# Tuning a nanobody against a HicB antitoxin

The target is a bacterial antitoxin of the HicB family: MKKMLKIPLLLEPQVEGGWTITSPLIPELITEIDKIEELNTCVNDAVLAVFELYADSGKQLPATIRTENTGSPVLFDSLIMAEV

The starting nanobody, numbered sequentially along its chain: QVQLVESGGGVVQPGRSLRLSCAASGSIDSIAAVGWYRQAPGKQRELVASIIIRGGTTNYADSVKGRFTISRDNSKNTMYLQMNSLKPEDTAVYYCYAITLDRIGGKRGKLYFYWGQGTQVTVSS

A model of the two together, with the target as the first chain:
Amino acid sequence: MKKMLKIPLLLEPQVEGGWTITSPLIPELITEIDKIEELNTCVNDAVLAVFELYADSGKQLPATIRTENTGSPVLFDSLIMAEV
Amino acid sequence: QVQLVESGGGVVQPGRSLRLSCAASGSIDSIAAVGWYRQAPGKQRELVASIIIRGGTTNYADSVKGRFTISRDNSKNTMYLQMNSLKPEDTAVYYCYAITLDRIGGKRGKLYFYWGQGTQVTVSS
């Protein structure tokens, strides 16, 4: 069954544009994006790759990663590139 | 498409030091992160230390923080783990790993993990 996970991310700007994405709670998590709208797709794919590694190693998710039941309200902070 | 070769393991007394090396070859330009895992007999694999290639940010397991140091020599495509103040609890097979992240036509490619064959570290009297 799918679960909603809240994973903290660090987005570090690259000199050539785009971001390197890591997580303070998942040291193996790394990906890159060129545009902010790619964030969810790229992070989801990277998370699944790390979870496959964890499953193969018998490793559990860090206890500090929050899970949310589907169908309940969830507070979510969004990232948007906009001129103001 | 990345090969990793560890060296430097051995048997040492508690309180002594060892330095592990991991040499990378193949498609090394796509490497985004490198690090070390270890596995003691009857235990799960655990992350020991890692480096993010961009920016050089390091991460350490709490059990080794202050005693182990991960470093990299870009000119030799080699990663090191300096292990000081070794304890019997550090006895394990140590595996180096690399994470690759390719780019194709401005879109990211697949994320892959590559592993060495491991090197034994034994800390005992």
């Amino acid at each position: 069954m799918k679960k909603m996970l809240k994973i903290p991310l660090l987005l570090e700007p690259q000199v050539e544009g785009g971001w390197t994405i890591t997580s303070p709670l998942i040291p193996e998590l790394i990906t890159e994006i060129d545009k902010i709208e790619e964030l969810n797709t790229c992070v989801n794919d990277a998370v699944l790759a790390v979870f496959e590694l964890y499953a193969d190693s018998g490793k559990q998710l860090p206890a500090t990663i929050r899970t949310e039941n589907t169908g309940s309200p969830v507070l979510f902070d969004s990232l948007i590139m906009a001129e103001v | 498409q990345v090969q990793l070769v560890e060296s430097g393991g051995g048997v040492v007394q508690p309180g002594r030091s060892l330095r592990l090396s991991c040499a990378a070859s193949g498609s090394i330009d796509s490497i985004a992160a490198v690090g070390w895992y270890r596995q003691a007999p009857g235990k799960q694999r655990e992350l020991v230390a890692s480096i993010i290639i961009r920016g050089g940010t390091t991460n350490y397991a709490d059990s080794v923080k202050g005693r182990f140091t991960i470093s990299r020599d870009n000119s030799k495509n080699t990663m090191y783990l300096q292990m000081n103040s070794l304890k019997p609890e550090d006895t394990a097979v140590y595996y180096c790993y690399a994470i690759t992240l390719d780019r194709i036509g401005g879109k990211r490619g697949k994320l892959y993990f590559y592993w060495g064959q491991g090197t034994q570290v034994t800390v005992s009297s």

All structures and effects on binding here are computational predictions, not measurements.

## 1. What happens when phenylalanine 113 changes to arginine?

This CDR3 mutation is predicted to weaken binding sharply. Phe113 rests against the target's Glu28 and helix residues Ala49 and Leu53, whereas the arginine candidate cannot be placed reliably. That largely nonpolar patch probably suits an aromatic ring better than a charge.

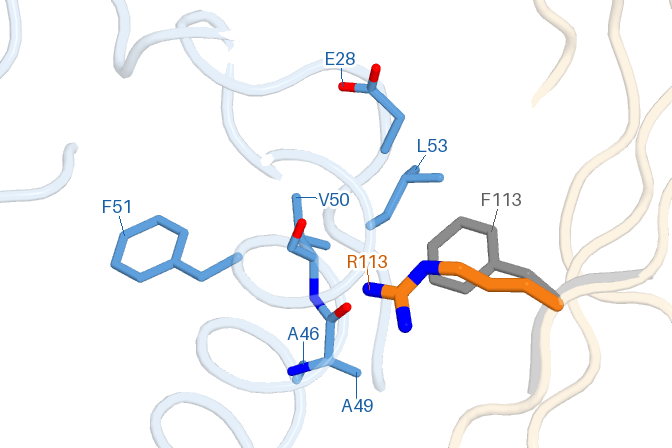
Phenylalanine 113 (gray) to arginine (orange), overlaid on the earlier pose, with target residues including Glu28, Ala49 and Leu53 in blue. These views use one predicted model apiece and draw its polar contacts as dashes; the text follows the consensus of the predictions, so the two can differ.

## 2. What about isoleucine 99 to leucine, tyrosine 112 to glutamate and phenylalanine 113 to arginine?

The calculation strongly disfavors this CDR3 trio. The pose shifts, and Arg113 forms a salt bridge with the target's Asp56 but leaves Glu28 and Ala49. Leu99 loses the target's Ile30, and framework hydrogen bonds to Glu28 and Gly58 disappear. Neither residue at 112 makes steady contact.

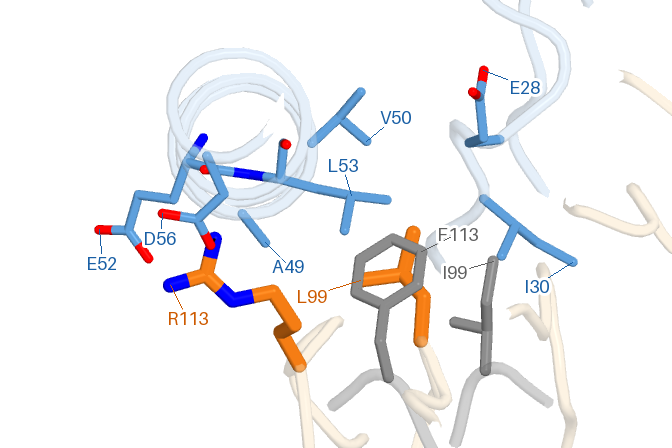
Phenylalanine 113 to arginine and isoleucine 99 to leucine, with target Glu28, Ile30, Leu53 and Asp56.

## 3. How do serine 50 to glycine, leucine 101 to aspartate and phenylalanine 113 to methionine fare?

Predicted affinity falls steeply, and no dependable pose emerges. Ser50 in CDR2 only grazed the target, but Leu101 in CDR3 lay against its Thr31 and Glu32. An aspartate there may repel Glu32, though losing the Phe113 ring could matter as much.

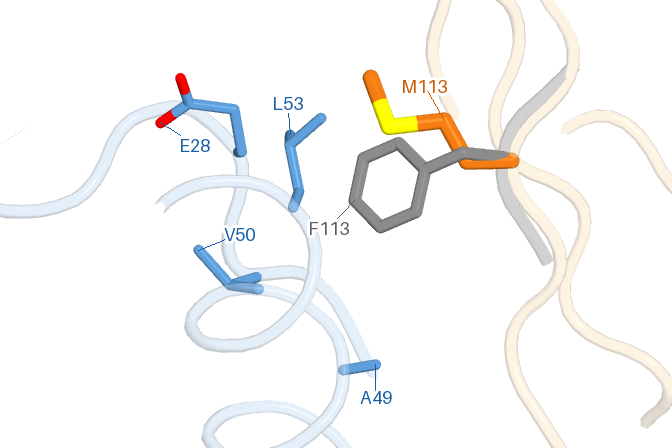
Phenylalanine 113 to methionine, overlaid on the earlier pose, with target Glu28, Ala49, Val50 and Leu53.

## 4. What follows from serine 50 to arginine, glycine 106 to leucine and arginine 108 to glutamine?

This candidate is expected to be a weaker binder. In CDR3, Gln108 gives up arginine's salt bridge to the target's Asp45 and its packing against Cys42, while Leu106 finds no steady partner. Arg50 hydrogen-bonds to the target's Pro27 backbone, but the binder's Asn59 loses that proline.

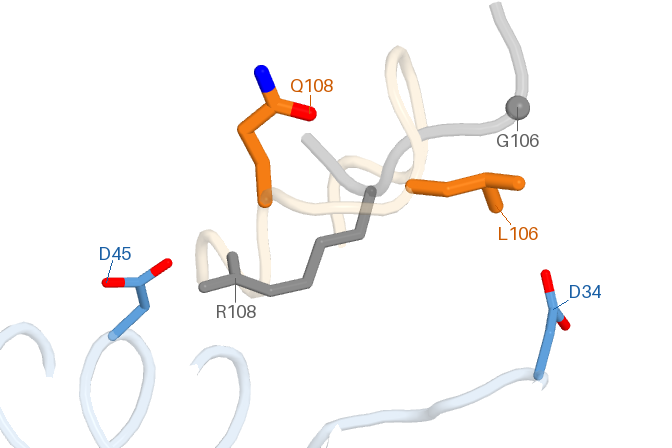
Arginine 108 to glutamine and glycine 106 to leucine, with the old binder overlaid on the new pose, and target Asp34 and Asp45.

## 5. What do alanine 33 to tyrosine, isoleucine 99 to threonine and phenylalanine 113 to lysine do?

They are predicted to weaken binding. Lys113 trades the ring's packing for a salt bridge to the target's Glu52. Thr99 keeps the target's Ile30 but loses Glu28, which Tyr33 in CDR1 now meets. A new charge pair seems a poor substitute for nonpolar contact, though no mutation is isolated here.

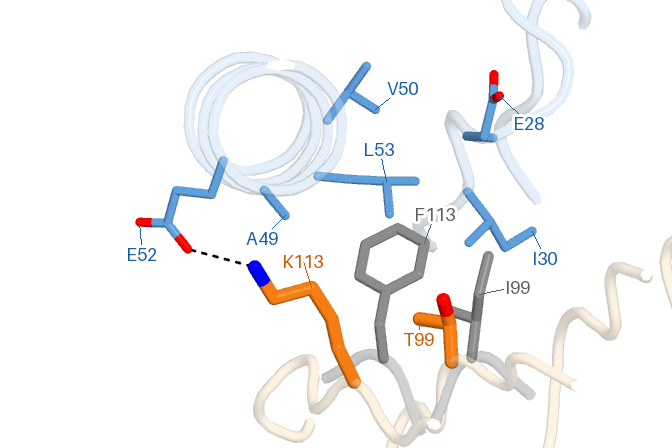
Phenylalanine 113 to lysine and isoleucine 99 to threonine, with target Glu28, Ile30, Glu52 and Leu53.

## 6. Does lysine 107 to arginine make a difference?

Predicted affinity is essentially unchanged. The CDR3 lysine has no steady partner, and arginine merely brushes the target's Thr41 and Asp45. The starting sequence remains the working design.

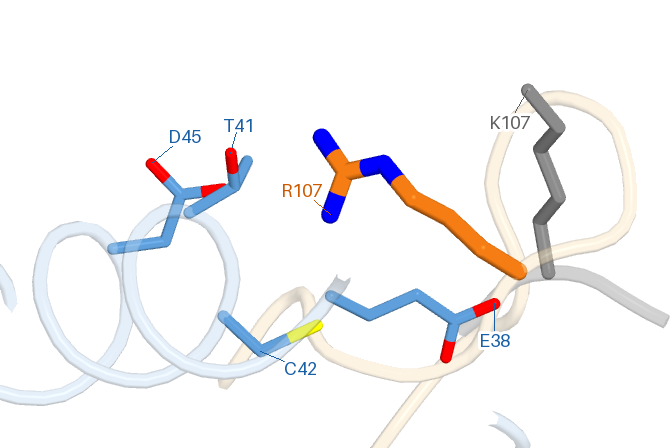
Lysine 107 to arginine, with target Thr41, Cys42 and Asp45.

## 7. How about asparagine 59 to tryptophan, tyrosine 97 to asparagine and arginine 108 to threonine?

The calculation shows no clear preference. Trp59 in CDR2 sits against the target's Pro27, as asparagine did, and Asn97 loses a faint contact with Glu28. Thr108 drops the salt bridge to the target's Asp45, which suggests that bridge is dispensable, unless another mutation compensates.

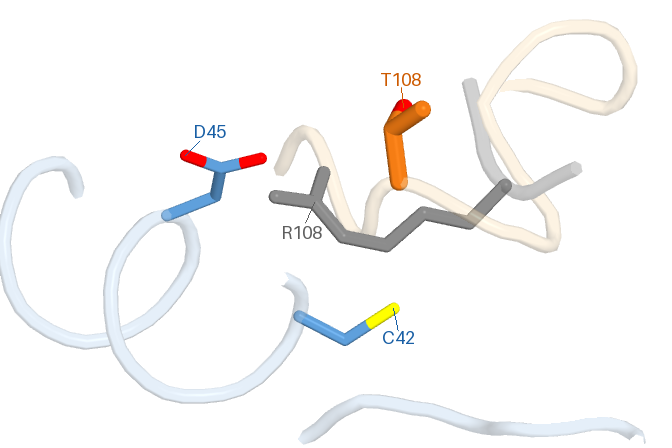
Arginine 108 to threonine, with the old binder overlaid on the new pose, and target Cys42 and Asp45.

## 8. What comes of glycine 55 to serine, lysine 107 to arginine and leucine 111 to methionine?

Predicted affinity rises, and this becomes the working design. In CDR3, Met111 keeps the target's Ile30 and Ala46 and exchanges Ala49 for Leu29 and Val50, while Gly109 gains a backbone hydrogen bond to the target's Thr31. Ser55 and Arg107 make only glancing contacts. Flexible methionine may fit this nonpolar patch well, but the credit belongs to the combination.

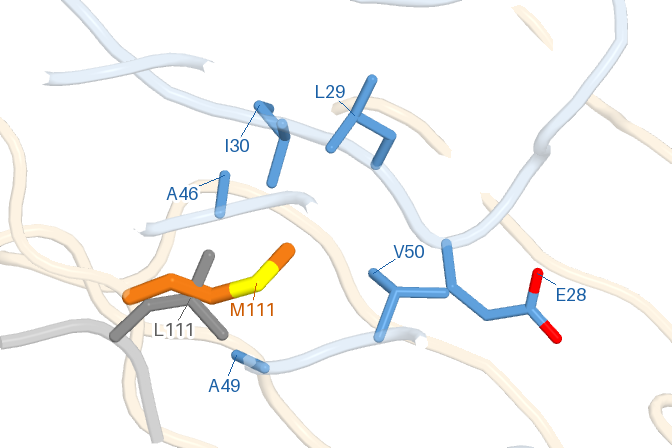
Leucine 111 to methionine, with target Leu29, Ile30, Ala46, Ala49 and Val50.

## 9. Where do isoleucine 52 to leucine, serine 55 to glycine and threonine 100 to valine lead?

Binding is expected to stay about level. Leu52 in CDR2 keeps the target's Thr22 but loses Ile30, as do the binder's Ala33 and Met111. Gly55 and Val100 have no steady partners. The contacts don't explain why thinner packing costs so little.

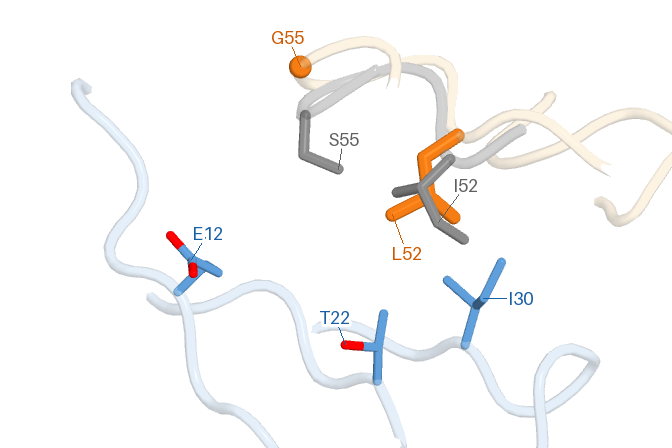
Isoleucine 52 to leucine and serine 55 to glycine, with target Glu12, Thr22 and Ile30.

## 10. What does serine 50 to arginine do alone?

The calculation disfavors it. Where serine just skimmed the target's Pro27, arginine hydrogen-bonds to its backbone, but the bond from the binder's Gly109 to the target's Thr31 disappears. The larger side chain may nudge the nanobody out of position.

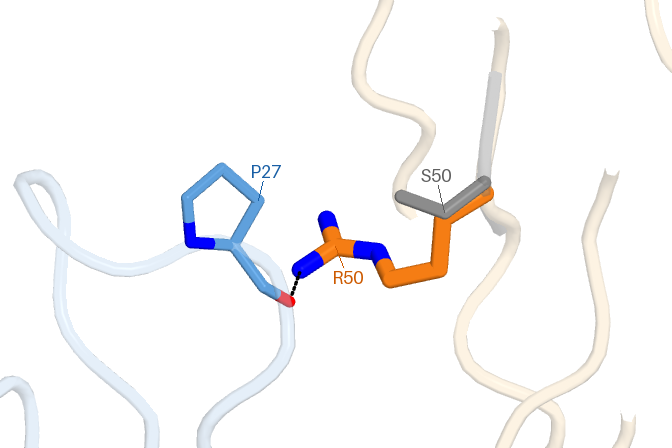
Serine 50 to arginine, with target Pro27.

## 11. What about arginine 107 to lysine, glycine 109 to proline and methionine 111 to leucine?

Predicted affinity holds roughly steady, so the working design stands. Proline cannot donate a backbone hydrogen bond, and Pro109 loses the link to the target's Thr31 while leaning on Glu32. Leu111 returns to the target's Ile30, Ala46 and Ala49, and Lys107 has no steady contact. Methionine and that hydrogen bond both appear replaceable in this setting.

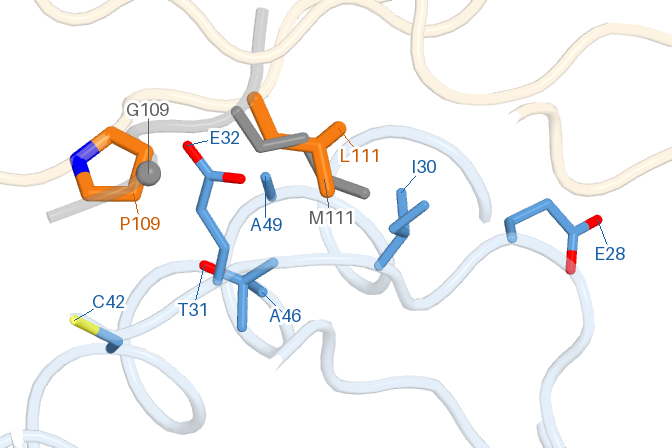
Methionine 111 to leucine and glycine 109 to proline, with target Ile30, Thr31, Glu32, Ala46 and Ala49.

## 12. How do serine 50 to isoleucine, leucine 101 to valine and arginine 108 to histidine compare?

A weaker binder is expected. Ile50 settles against the target's Pro27, and His108 adds Thr41 to its Cys42 contact, but the shorter Val101 no longer reaches Ile30. That lost reach or extra bulk at 50 could be responsible.

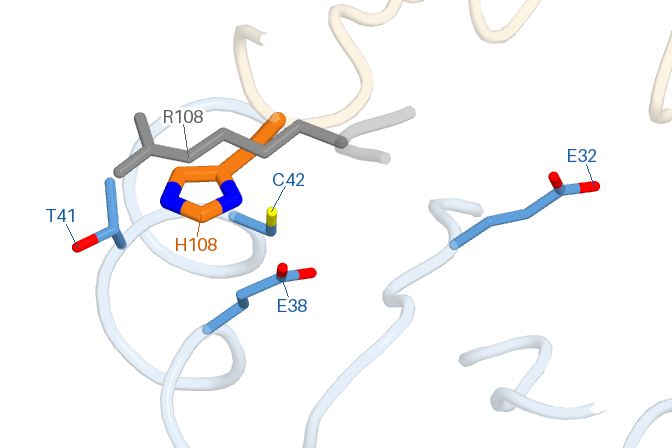
Arginine 108 to histidine, with target Thr41 and Cys42.

## 13. Does serine 55 to threonine matter?

The calculation rates it about the same. Threonine's extra methyl group turns a light touch on the target's Glu12 into packing, but this CDR2 position seems tolerant of different small residues.

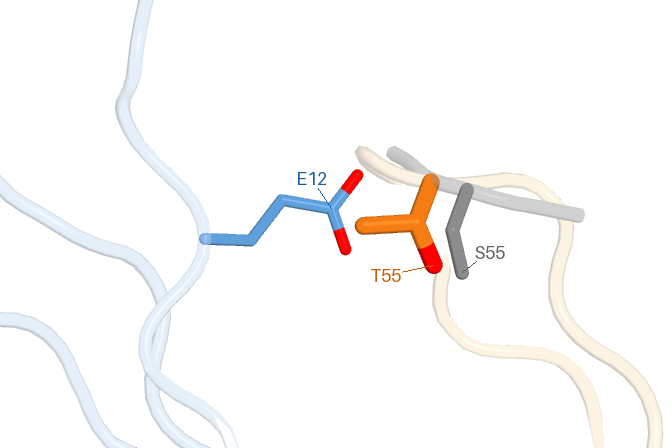
Serine 55 to threonine, with target Glu12.

## 14. What happens with arginine 54 to tyrosine?

Predicted affinity falls. In CDR2, Tyr54 still lies against the target's Gln14 and hydrogen-bonds to the Val15 backbone, but arginine's salt bridges to Glu16 and Glu32 are gone. The binder's Gly109 also loses its bond to Thr31. This acidic surface probably prefers a positive charge.

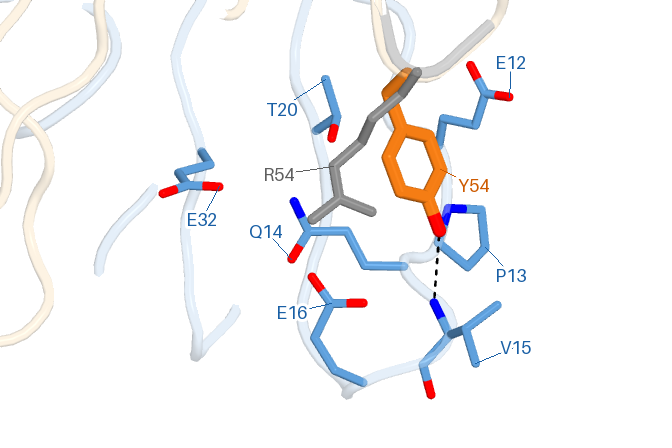
Arginine 54 to tyrosine, with target Gln14, Val15, Glu16 and Glu32.

## 15. What is the effect of aspartate 102 to glutamate?

It is predicted to strengthen binding and joins the working design. Neither side chain at this CDR3 position steadily touches the target. Elsewhere, Arg108 gains packing against the target's Ile33, and Met111 loses Leu29. The longer side chain may reshape the loop, but the contacts give no direct explanation.

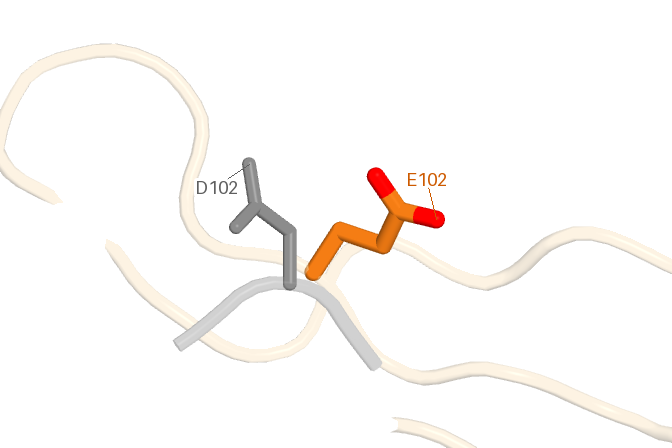
Aspartate 102 to glutamate, with no target residue near enough to draw.

## 16. What does leucine 101 to asparagine do?

This mutation is predicted to weaken binding. Asn101 keeps the target's Thr31 and Glu32 but replaces packing against Ile30 with a hydrogen bond to its backbone, and Phe113 takes over Val50 from Met111. As with valine, losing leucine's nonpolar reach is a plausible cost.

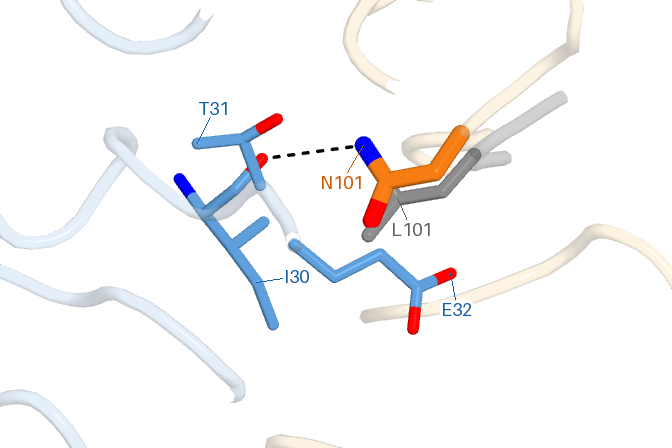
Leucine 101 to asparagine, with target Ile30, Thr31 and Glu32.

## What this target wants

The best design is candidate 15, carrying glycine 55 to serine, aspartate 102 to glutamate, lysine 107 to arginine and leucine 111 to methionine. It has a confidently modelled interface and is expected to bind much more strongly than the start: QVQLVESGGGVVQPGRSLRLSCAASGSIDSIAAVGWYRQAPGKQRELVASIIIRSGTTNYADSVKGRFTISRDNSKNTMYLQMNSLKPEDTAVYYCYAITLERIGGRRGKMYFYWGQGTQVTVSS

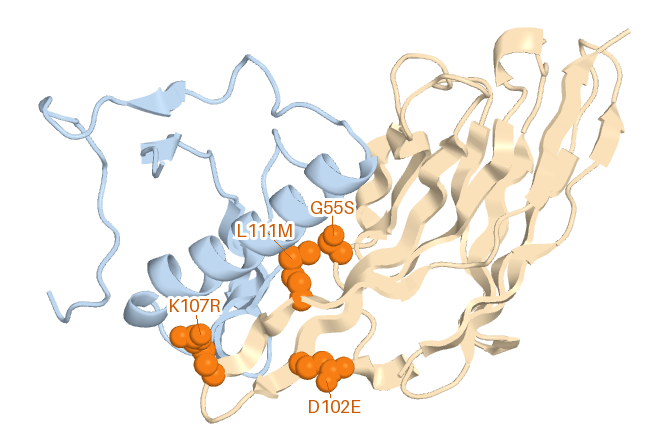
The final complex, with the target pale blue, the binder pale orange and mutated side chains as orange spheres.

The predictions favor a nonpolar center. The binder's Ile52, Ile99, Leu101 and Met111 gather around the target's Ile30, while Met111, Phe113 and Trp115 cover the helix face from Ala46 to Leu53. Phenylalanine at 113 and leucine at 101 look especially worth keeping, and 111 accepts methionine or leucine. Framework residues Tyr37 and Gln44 add hydrogen bonds to the target's Glu28 and Gly58.

Around that center, arginines meet the target's acidic residues: Arg54 pairs with Glu16, Arg103 with Asp34, Arg107 with Asp45, and Arg108 with Glu32 and Asp34. The case for a positive charge is clearest at 54, while 107 and 108 appear more forgiving. Glutamate is favored over aspartate at 102, apparently indirectly.

The calculations argue against a charge at 113, a shorter or polar residue at 101, and bulk at 50, even when the swap brings a new hydrogen bond or salt bridge.